Target, a DUF7716 domain-containing protein from Paracoccus siganidrum (possibly a single domain of it): MMTLRKALDQFEDLTWSDAIFIDRRQPINMDTVCLIHDPDDVEDEKVDLPDVAIELGFDYLMDVQSLQSICLNMREQMPDAKVEDIFRAFLFYLKNDAFIVIQ

Starting nanobody (VHH): QVQLQESGGGLVQAGGSLRLSCTYSGQDISGNPVGWFRQAPGKERETVATILLRYGFTQYADAVKGRFTISRDNAKDTVYLEMNSLKPEDTAVYYCASIEPGRRGRRTYNWGQGTQVTVSS

Backbone model:
Amino acid sequence: MMTLRKALDQFEDLTWSDAIFIDRRQPINMDTVCLIHDPDDVEDEKVDLPDVAIELGFDYLMDVQSLQSICLNMREQMPDAKVEDIFRAFLFYLKNDAFIVIQ
Amino acid sequence: QVQLQESGGGLVQAGGSLRLSCTYSGQDISGNPVGWFRQAPGKERETVATILLRYGFTQYADAVKGRFTISRDNAKDTVYLEMNSLKPEDTAVYYCASIEPGRRGRRTYNWGQGTQVTVSS
């Protein structure tokens, strides 16, 4: 597991086929703890969550490829984007189901 | 409905090179990742390389890093796999696929028909 800050900062190192799970009962910030795990690693296909996510009380947030696309989109618009800028793009995406647009 | 077609497979000696092509048509998949996968007899299909078509962002399996290169030509709706320093263990049927996001990160693959690559010793 890692913080959201680390996941956004090191997004290129994340495995494309994984998904991100978080405790949806807590506010989302850069210190949010992320479980990054194979979403197909489920005991019962009807439960639709890995056992480790269930044990932690974590729920699905997004797939890694979507996170990577958010980060890449932001860097395309702002080549010197810092992790704080990428976090802003990430929050925008969660709220609006769309990529942020910067002038 | 997206259609994918691989070409460029064949027989090559160890140490040789081969370039596979995957041409896609029928739907706009520019927002989707595309991958090359392979399946040797008696083994499960495994990921070789993936690319995010819009961004050109690539990822490779450890076994092919430094030897294989995935690339795209979005104007020609084509993804390539350049395979260098081929080894007998690279022998497999190679498939391209577009990868659609599914519910809760579960993916749907649109597979091509596959192309045989055989690397002789």

The site on the target had three parts: a loop bearing Trp16, a helical face running from Gln65 to Glu76, and an acidic patch formed by Asp40, Asp48 and Asp59 near Tyr60. The nanobody surrounded target Trp16 with Phe37, Thr47, Thr50, Ile99, Arg107 and Tyr109. Its CDR2 loop lay against the helical face, while the arginines of CDR3 paired with the aspartates.

Residues are numbered sequentially along each chain, not by an antibody scheme. All structures and binding effects were computed rather than measured, and remain predictions however plausible they seem. Each trial mutated the baseline, meaning the best nanobody so far, and was compared with it.

## Trial 1: Thr50Asp

Thr50 in CDR2, which rested against target Trp16, was changed to aspartate. The variant ranked far lower than the starting design, and no reliable model of its complex emerged. A carboxylate is costly to strip of water, and the sheltered space beside an indole ring probably offered little in return.

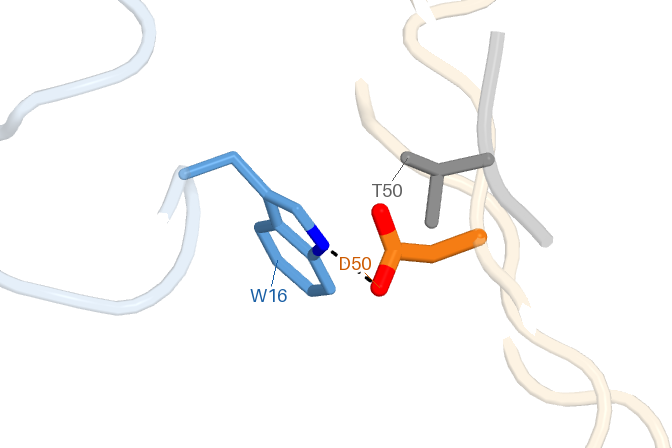
Thr50Asp beside target Trp16, with the old side chain in gray, the new one in orange and the target in blue. These views use one predicted model apiece and draw its polar contacts as dashes; the text counts only contacts that most of the models share.

## Trial 2: Arg104Ser/Arg106Ser

Two CDR3 arginines became serines. Arg104 had formed salt bridges with target Asp48 and Asp59 and leaned on Tyr60, while Arg106 had bridged target Asp40 and Asp48. The pair came out far behind in the prediction, with no dependable binding position. Short, neutral side chains presumably could not engage the acidic patch, although the cost of each mutation was not separated.

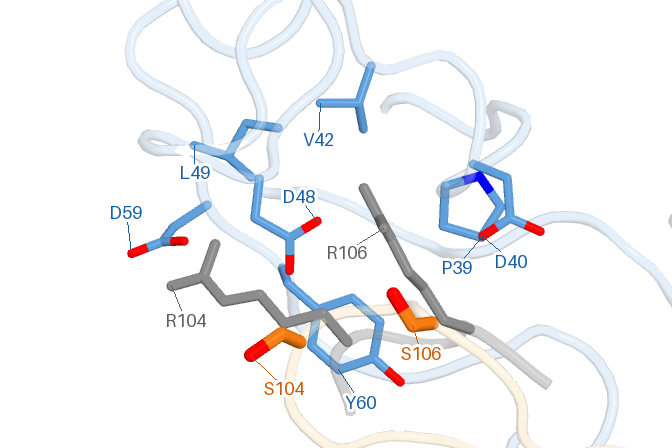
Arg104Ser/Arg106Ser among target Asp40, Asp48, Asp59 and Tyr60.

## Trial 3: Gly105Ser/Arg106Gly

Gly105, which only grazed target Pro39, Tyr60 and Asp63, became serine, and the salt-bridging Arg106 became glycine. This variant was predicted to bind more weakly. Ser105 brushed target Asp40 and Gly106 made a backbone hydrogen bond to it, but binder Arg103 lost its bridge to target Asp48, and binder Tyr109 left target Trp16. The backbone bond apparently did not make up for the lost side-chain contacts.

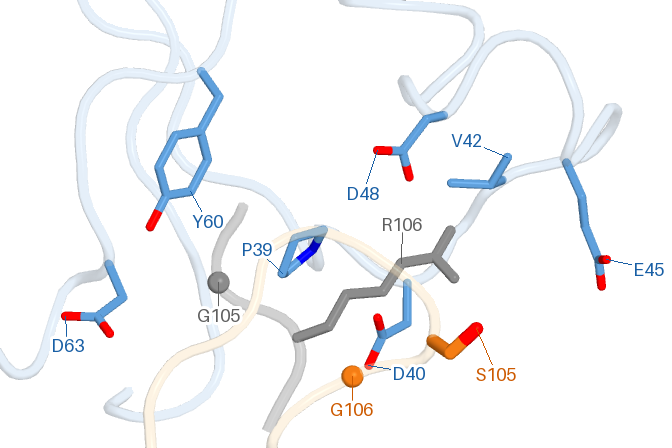
Gly105Ser/Arg106Gly near target Pro39, Asp40, Asp48 and Tyr60.

## Trial 4: Phe57Asn/Gln59Ile

In CDR2, asparagine replaced Phe57, which lay against target Glu12 and Leu72, and isoleucine replaced Gln59, which hydrogen-bonded to target Gln68. The combination was predicted to be very harmful, and the complex could not be modelled with confidence. It removed both a broad packing surface and a hydrogen-bonding amide, and either loss might have been responsible.

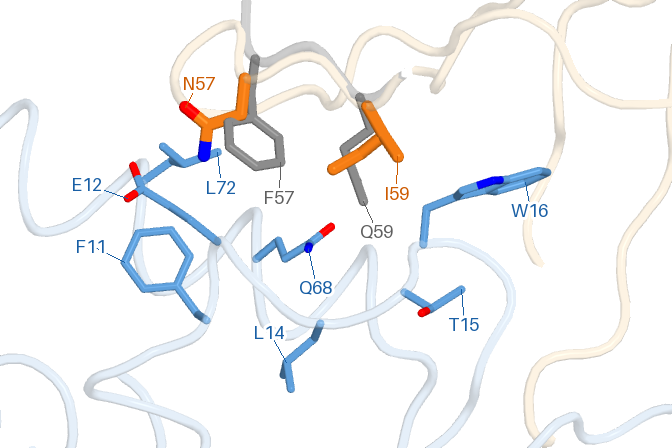
Phe57Asn/Gln59Ile laid onto the baseline pose, with target Glu12, Trp16, Gln68 and Leu72.

## Trial 5: Tyr55Gln/Arg104Leu

Glutamine replaced Tyr55, which touched target Ser69 and Leu72 and hydrogen-bonded to Asn73, and leucine replaced Arg104 at the acidic patch. The ranking was essentially unchanged, so the starting design remained the baseline. Gln55 kept the contact with target Leu72, and Leu104 still lay against target Asp48 and Tyr60. New hydrogen bonds from binder Gln59 and Arg106 to the target backbone may have offset the lost polar contacts.

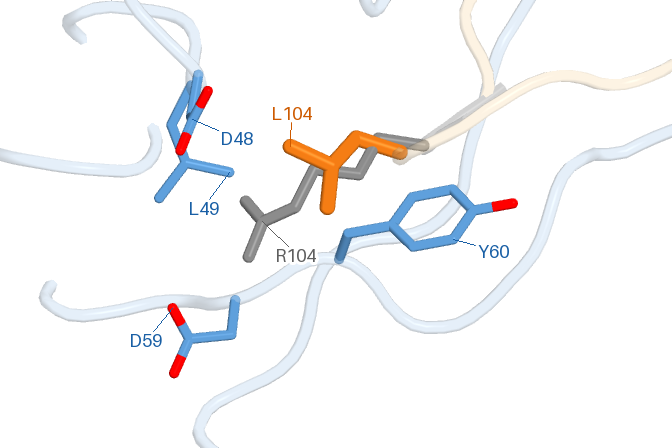
Arg104Leu with target Asp48, Leu49, Asp59 and Tyr60.

## Trial 6: Glu100Arg/Arg107Asn

Glu100, which had no lasting contact with the target, became arginine. Arg107, which lay along target Trp16 and Ser17 and bridged to Asp40, became asparagine. The variant came out ahead in the prediction and became the baseline.

Asn107 hydrogen-bonded to target Gln65, and binder Pro101, Arg104 and Arg106 gained contacts with target Asp63, Asp48 and Pro39, respectively. Arg100 found no steady partner, but reversing a negative charge near an acidic surface may have helped at a distance. Neither mutation was tested alone.

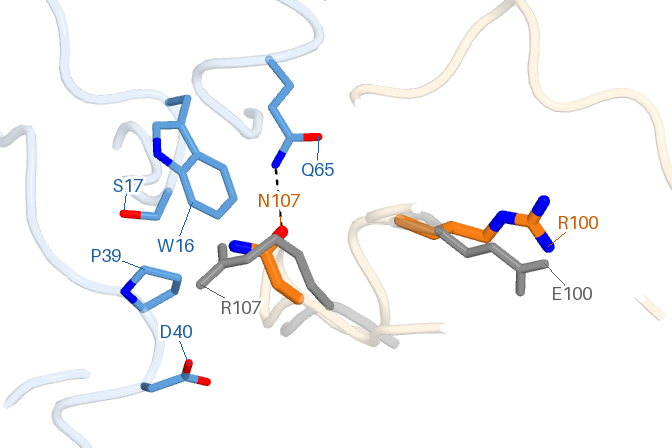
Glu100Arg/Arg107Asn with target Trp16, Ser17, Asp40 and Gln65.

## Trial 7: Leu52Val

Leu52 in CDR2, in glancing contact with target Ser69 and Leu72, was shortened to valine. The mutation was predicted to be harmless but brought no gain, and it was not kept. Val52 had no persistent target contact, and nearby interactions shifted modestly, suggesting that the leucine had contributed little.

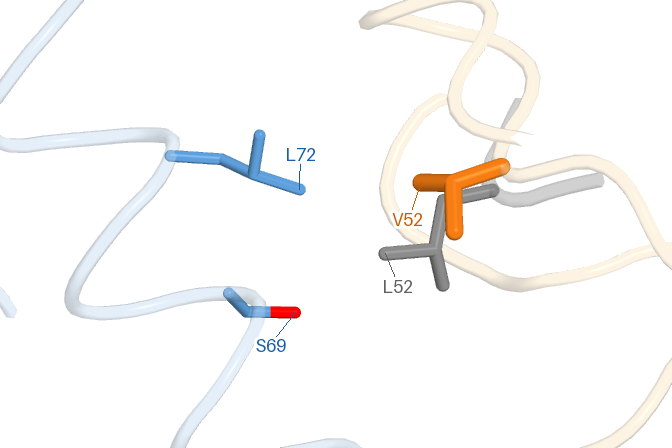
Leu52Val opposite target Ser69 and Leu72.

## Trial 8: Arg106His

Histidine replaced Arg106, which now touched target Pro39 as well as bridging Asp40 and Asp48. Predicted to bind more tightly, this variant became the baseline. His106 packed against all three target residues and hydrogen-bonded to both aspartates, while binder Pro101 gained contact with target Gln65. A compact ring of hydrogen-bonding atoms seemed to suit this spot better than a long, flexible cation, even at the expense of salt bridges.

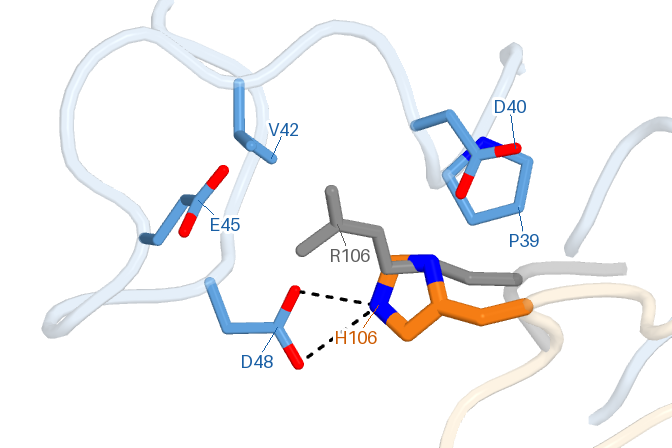
Arg106His among target Pro39, Asp40 and Asp48.

## Trial 9: Arg103Asn/Arg104Met

Arg103, by now only skimming target Asp48, became asparagine, and Arg104, still bridging target Asp48 and Asp59, became methionine. The variant ranked lower. Asn103 had no stable partner, and Met104 lay against target Asp48 and Tyr60 without polar bonds. Binder Pro101 and Tyr109 also lost contacts. Reduced positive charge was a plausible cause, though the earlier tolerance of Leu104 argued against blaming the bridges at 104 alone.

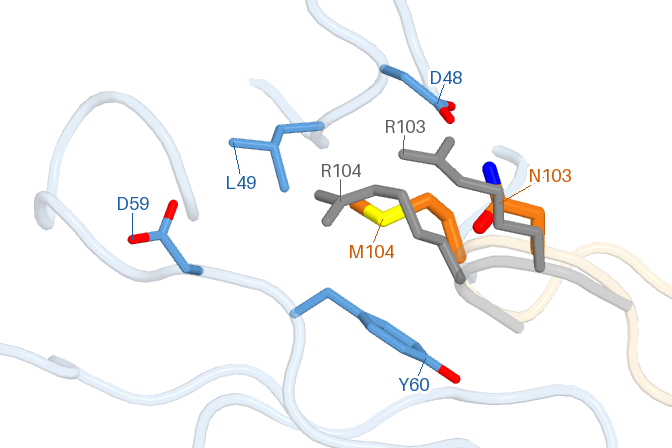
Arg103Asn/Arg104Met facing target Asp48, Asp59 and Tyr60.

## Trial 10: Arg104Ile

Arg104 alone was changed to isoleucine. Besides its salt bridges, it had bonded to the backbone of target Asp48 and rested on Tyr60. The prediction put this variant far behind and gave it no trustworthy pose. Since leucine and methionine had both allowed a modelled complex, isoleucine's branching next to the backbone may have added a shape penalty to the loss of charge.

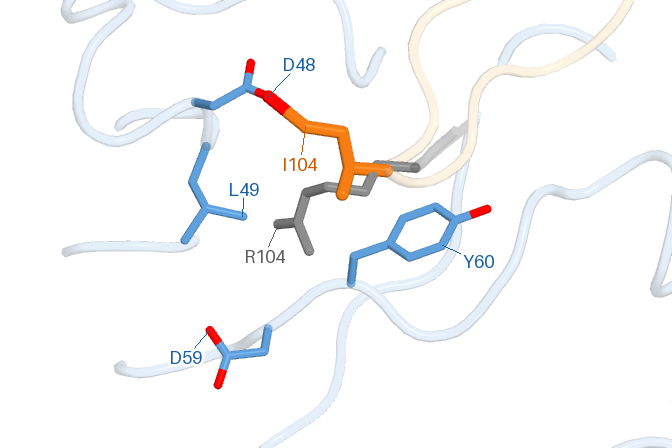
Arg104Ile with target Asp48, Leu49, Asp59 and Tyr60.

## Trial 11: Ile99Ser/Asn107Arg

Ile99, which touched target Trp16, became serine, and Asn107, bonded to target Gln65, reverted to arginine. Together they were predicted to be helpful, and both were carried forward.

Ser99 still touched target Trp16. Arg107 lay along target Trp16 and Ser17, kept a bond to Gln65, and reached Asp40 through its own backbone. CDR1 also became more involved, with Gly31 and Asn32 bonding to target Gln65 and Pro33 meeting target Trp16, although some contacts elsewhere were lost. The smaller residue at 99 may have let the nanobody settle differently around the indole, but its share could not be separated from that of Arg107.

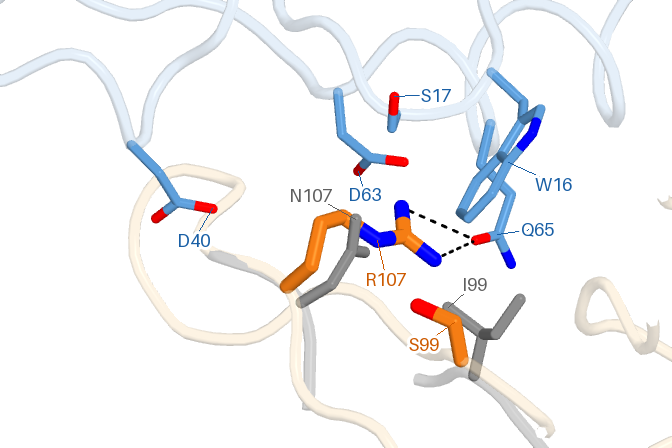
Ile99Ser/Asn107Arg with target Trp16, Ser17, Asp40 and Gln65.

## Trial 12: Tyr55Leu

Tyr55, now spanning target Leu72, Asn73 and Glu76, was replaced by leucine. Binding was predicted to be much weaker. Leu55 reached only target Leu72, binder Arg54 lost its salt bridge to target Glu76, and binder Phe37 and Phe57 lost packing. Glutamine had been tolerated here in a double mutant, so this partly polar surface may favor a longer side chain with a polar tip.

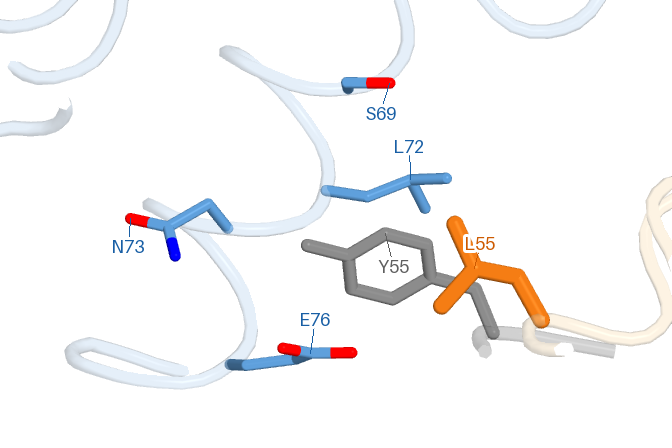
Tyr55Leu against target Ser69, Leu72, Asn73 and Glu76.

## Trial 13: Arg104Ile

Isoleucine was tried at 104 on the newer baseline, where the arginine still engaged target Asp48, Asp59 and Tyr60. It again ranked far lower, with no convincing placement on the target. The changes at 99 and 107 evidently had not made room for this loss of charge and change of shape.

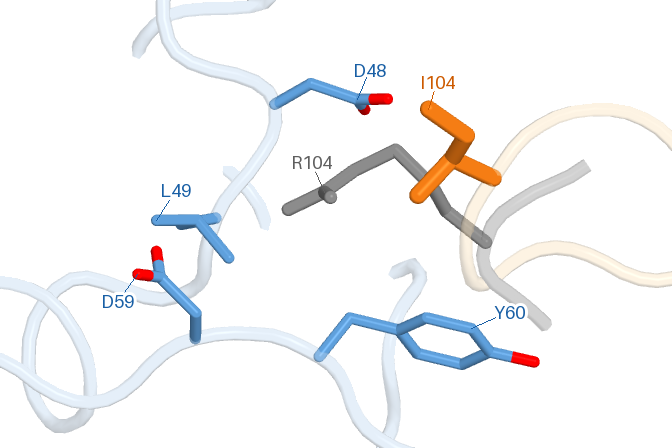
Arg104Ile near target Asp48, Leu49, Asp59 and Tyr60.

## Trial 14: Phe57Val/Arg107Pro

Valine replaced Phe57, which covered target Glu12, Gln68 and Leu72, and proline replaced Arg107, which contacted target Trp16, Ser17, Asp40 and Gln65. The pair came out far behind in the prediction. Val57 retained only target Leu72 and Pro107 only target Ser17, and the CDR1 hydrogen bonds to target Gln65 disappeared. Both new residues had less reach, and proline, which lacks a backbone NH, may also have distorted CDR3.

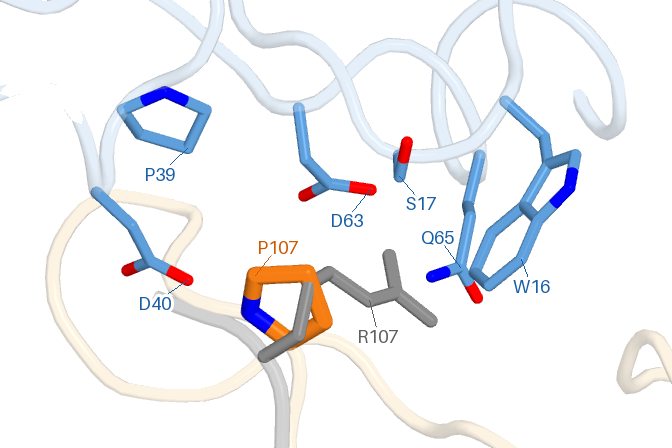
Arg107Pro with target Trp16, Ser17, Asp40 and Gln65.

## Trial 15: Leu52Ala/Tyr55Asp

Leu52, at the fringe of target Ser69 and Leu72, became alanine, while Tyr55 on the helical face became aspartate. The variant ranked far lower and yielded no credible complex. Aspartate was the likelier cause, since it removed the ring and put a negative charge near target Glu76, but a contribution from alanine could not be excluded.

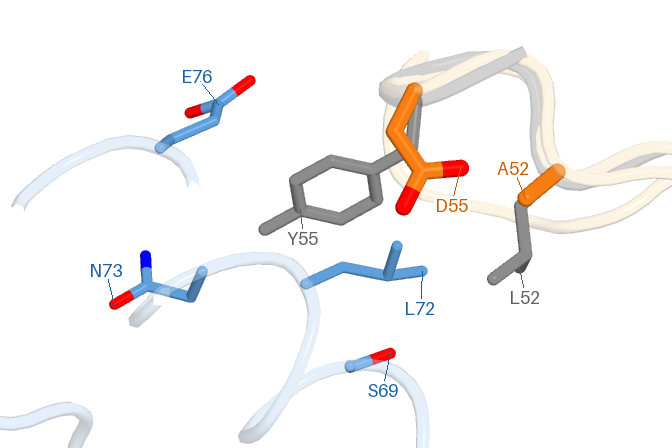
Leu52Ala/Tyr55Asp laid onto the baseline pose, with target Ser69, Leu72, Asn73 and Glu76.

## Trial 16: Gly105Ala

Gly105, whose backbone now hydrogen-bonded to target Tyr60, was changed to alanine. The added methyl group was predicted to be very harmful and left the binding geometry uncertain. Glycine may have allowed a close approach or a backbone turn that other residues adopt poorly. Serine had been less damaging in trial 3, perhaps because the accompanying glycine at 106 supplied flexibility.

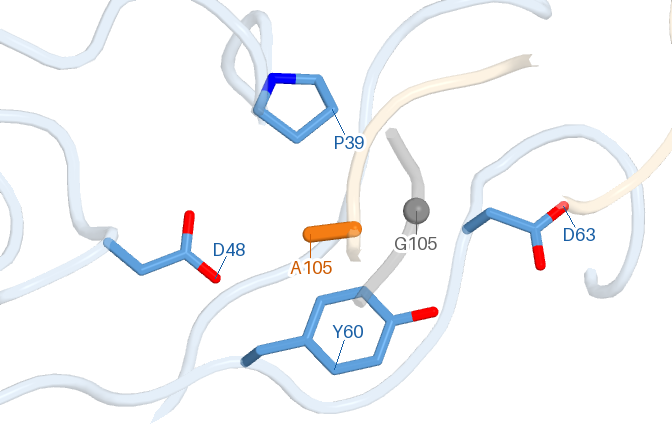
Gly105Ala laid onto the baseline pose, with target Pro39, Asp48, Tyr60 and Asp63.

## Trial 17: Gly105Lys/Tyr109Ile

Lysine replaced Gly105 beside target Tyr60, and isoleucine replaced Tyr109, which flanked target Trp16. The variant was predicted to bind far more weakly, and no pose was well supported. Although lysine's charge matched the acidic surroundings, the alanine result suggested that a side chain at 105 was itself the problem. The effect of Tyr109Ile remained unresolved.

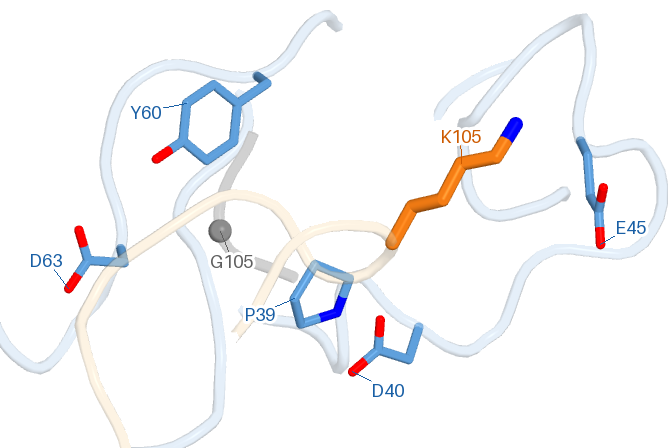
Gly105Lys laid onto the baseline pose, with target Pro39, Asp40, Tyr60 and Asp63.

## The resulting design

The best design was that of trial 11: QVQLQESGGGLVQAGGSLRLSCTYSGQDISGNPVGWFRQAPGKERETVATILLRYGFTQYADAVKGRFTISRDNAKDTVYLEMNSLKPEDTAVYYCASSRPGRRGHRTYNWGQGTQVTVSS

It carried Ile99Ser/Glu100Arg/Arg106His, position 107 having returned to arginine. It ranked far higher than the starting nanobody, and its interface was predicted with confidence.

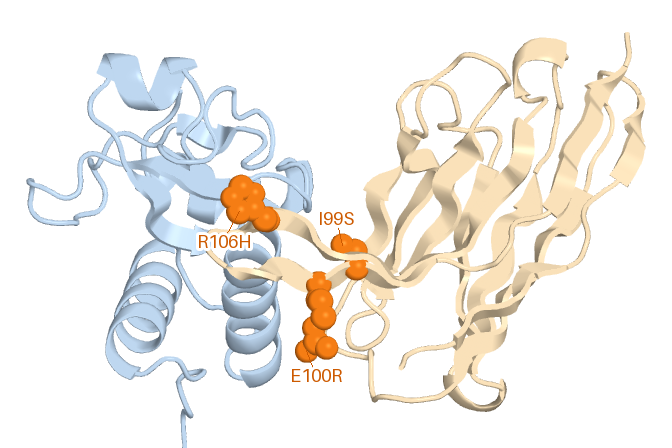
The whole final complex, with the target in pale blue, the nanobody in pale orange and the side chains that differ from the start as orange spheres.

## What the predictions favored

Around target Trp16, the predictions favored an enclosure built from binder Pro33, Phe37, Thr50, Gln59, Ser99, Arg107 and Tyr109, with hydrogen bonds from CDR1 and Arg107 to target Gln65. On the helical face they favored aromatic breadth at binder position 57 and a long, polar-tipped side chain at 55, with Arg54 paired to target Glu76. At the acidic patch they favored a positively charged CDR3 of a particular shape: arginine at 104, glycine at 105 and a compact, hydrogen-bonding histidine at 106.

The clearest things to avoid, each shown by a single mutation, were aspartate at 50, leucine at 55, isoleucine at 104 and even a methyl group at 105. Double mutations also cautioned against aspartate at 55, smaller residues at 57, proline at 107, and serines at both 104 and 106.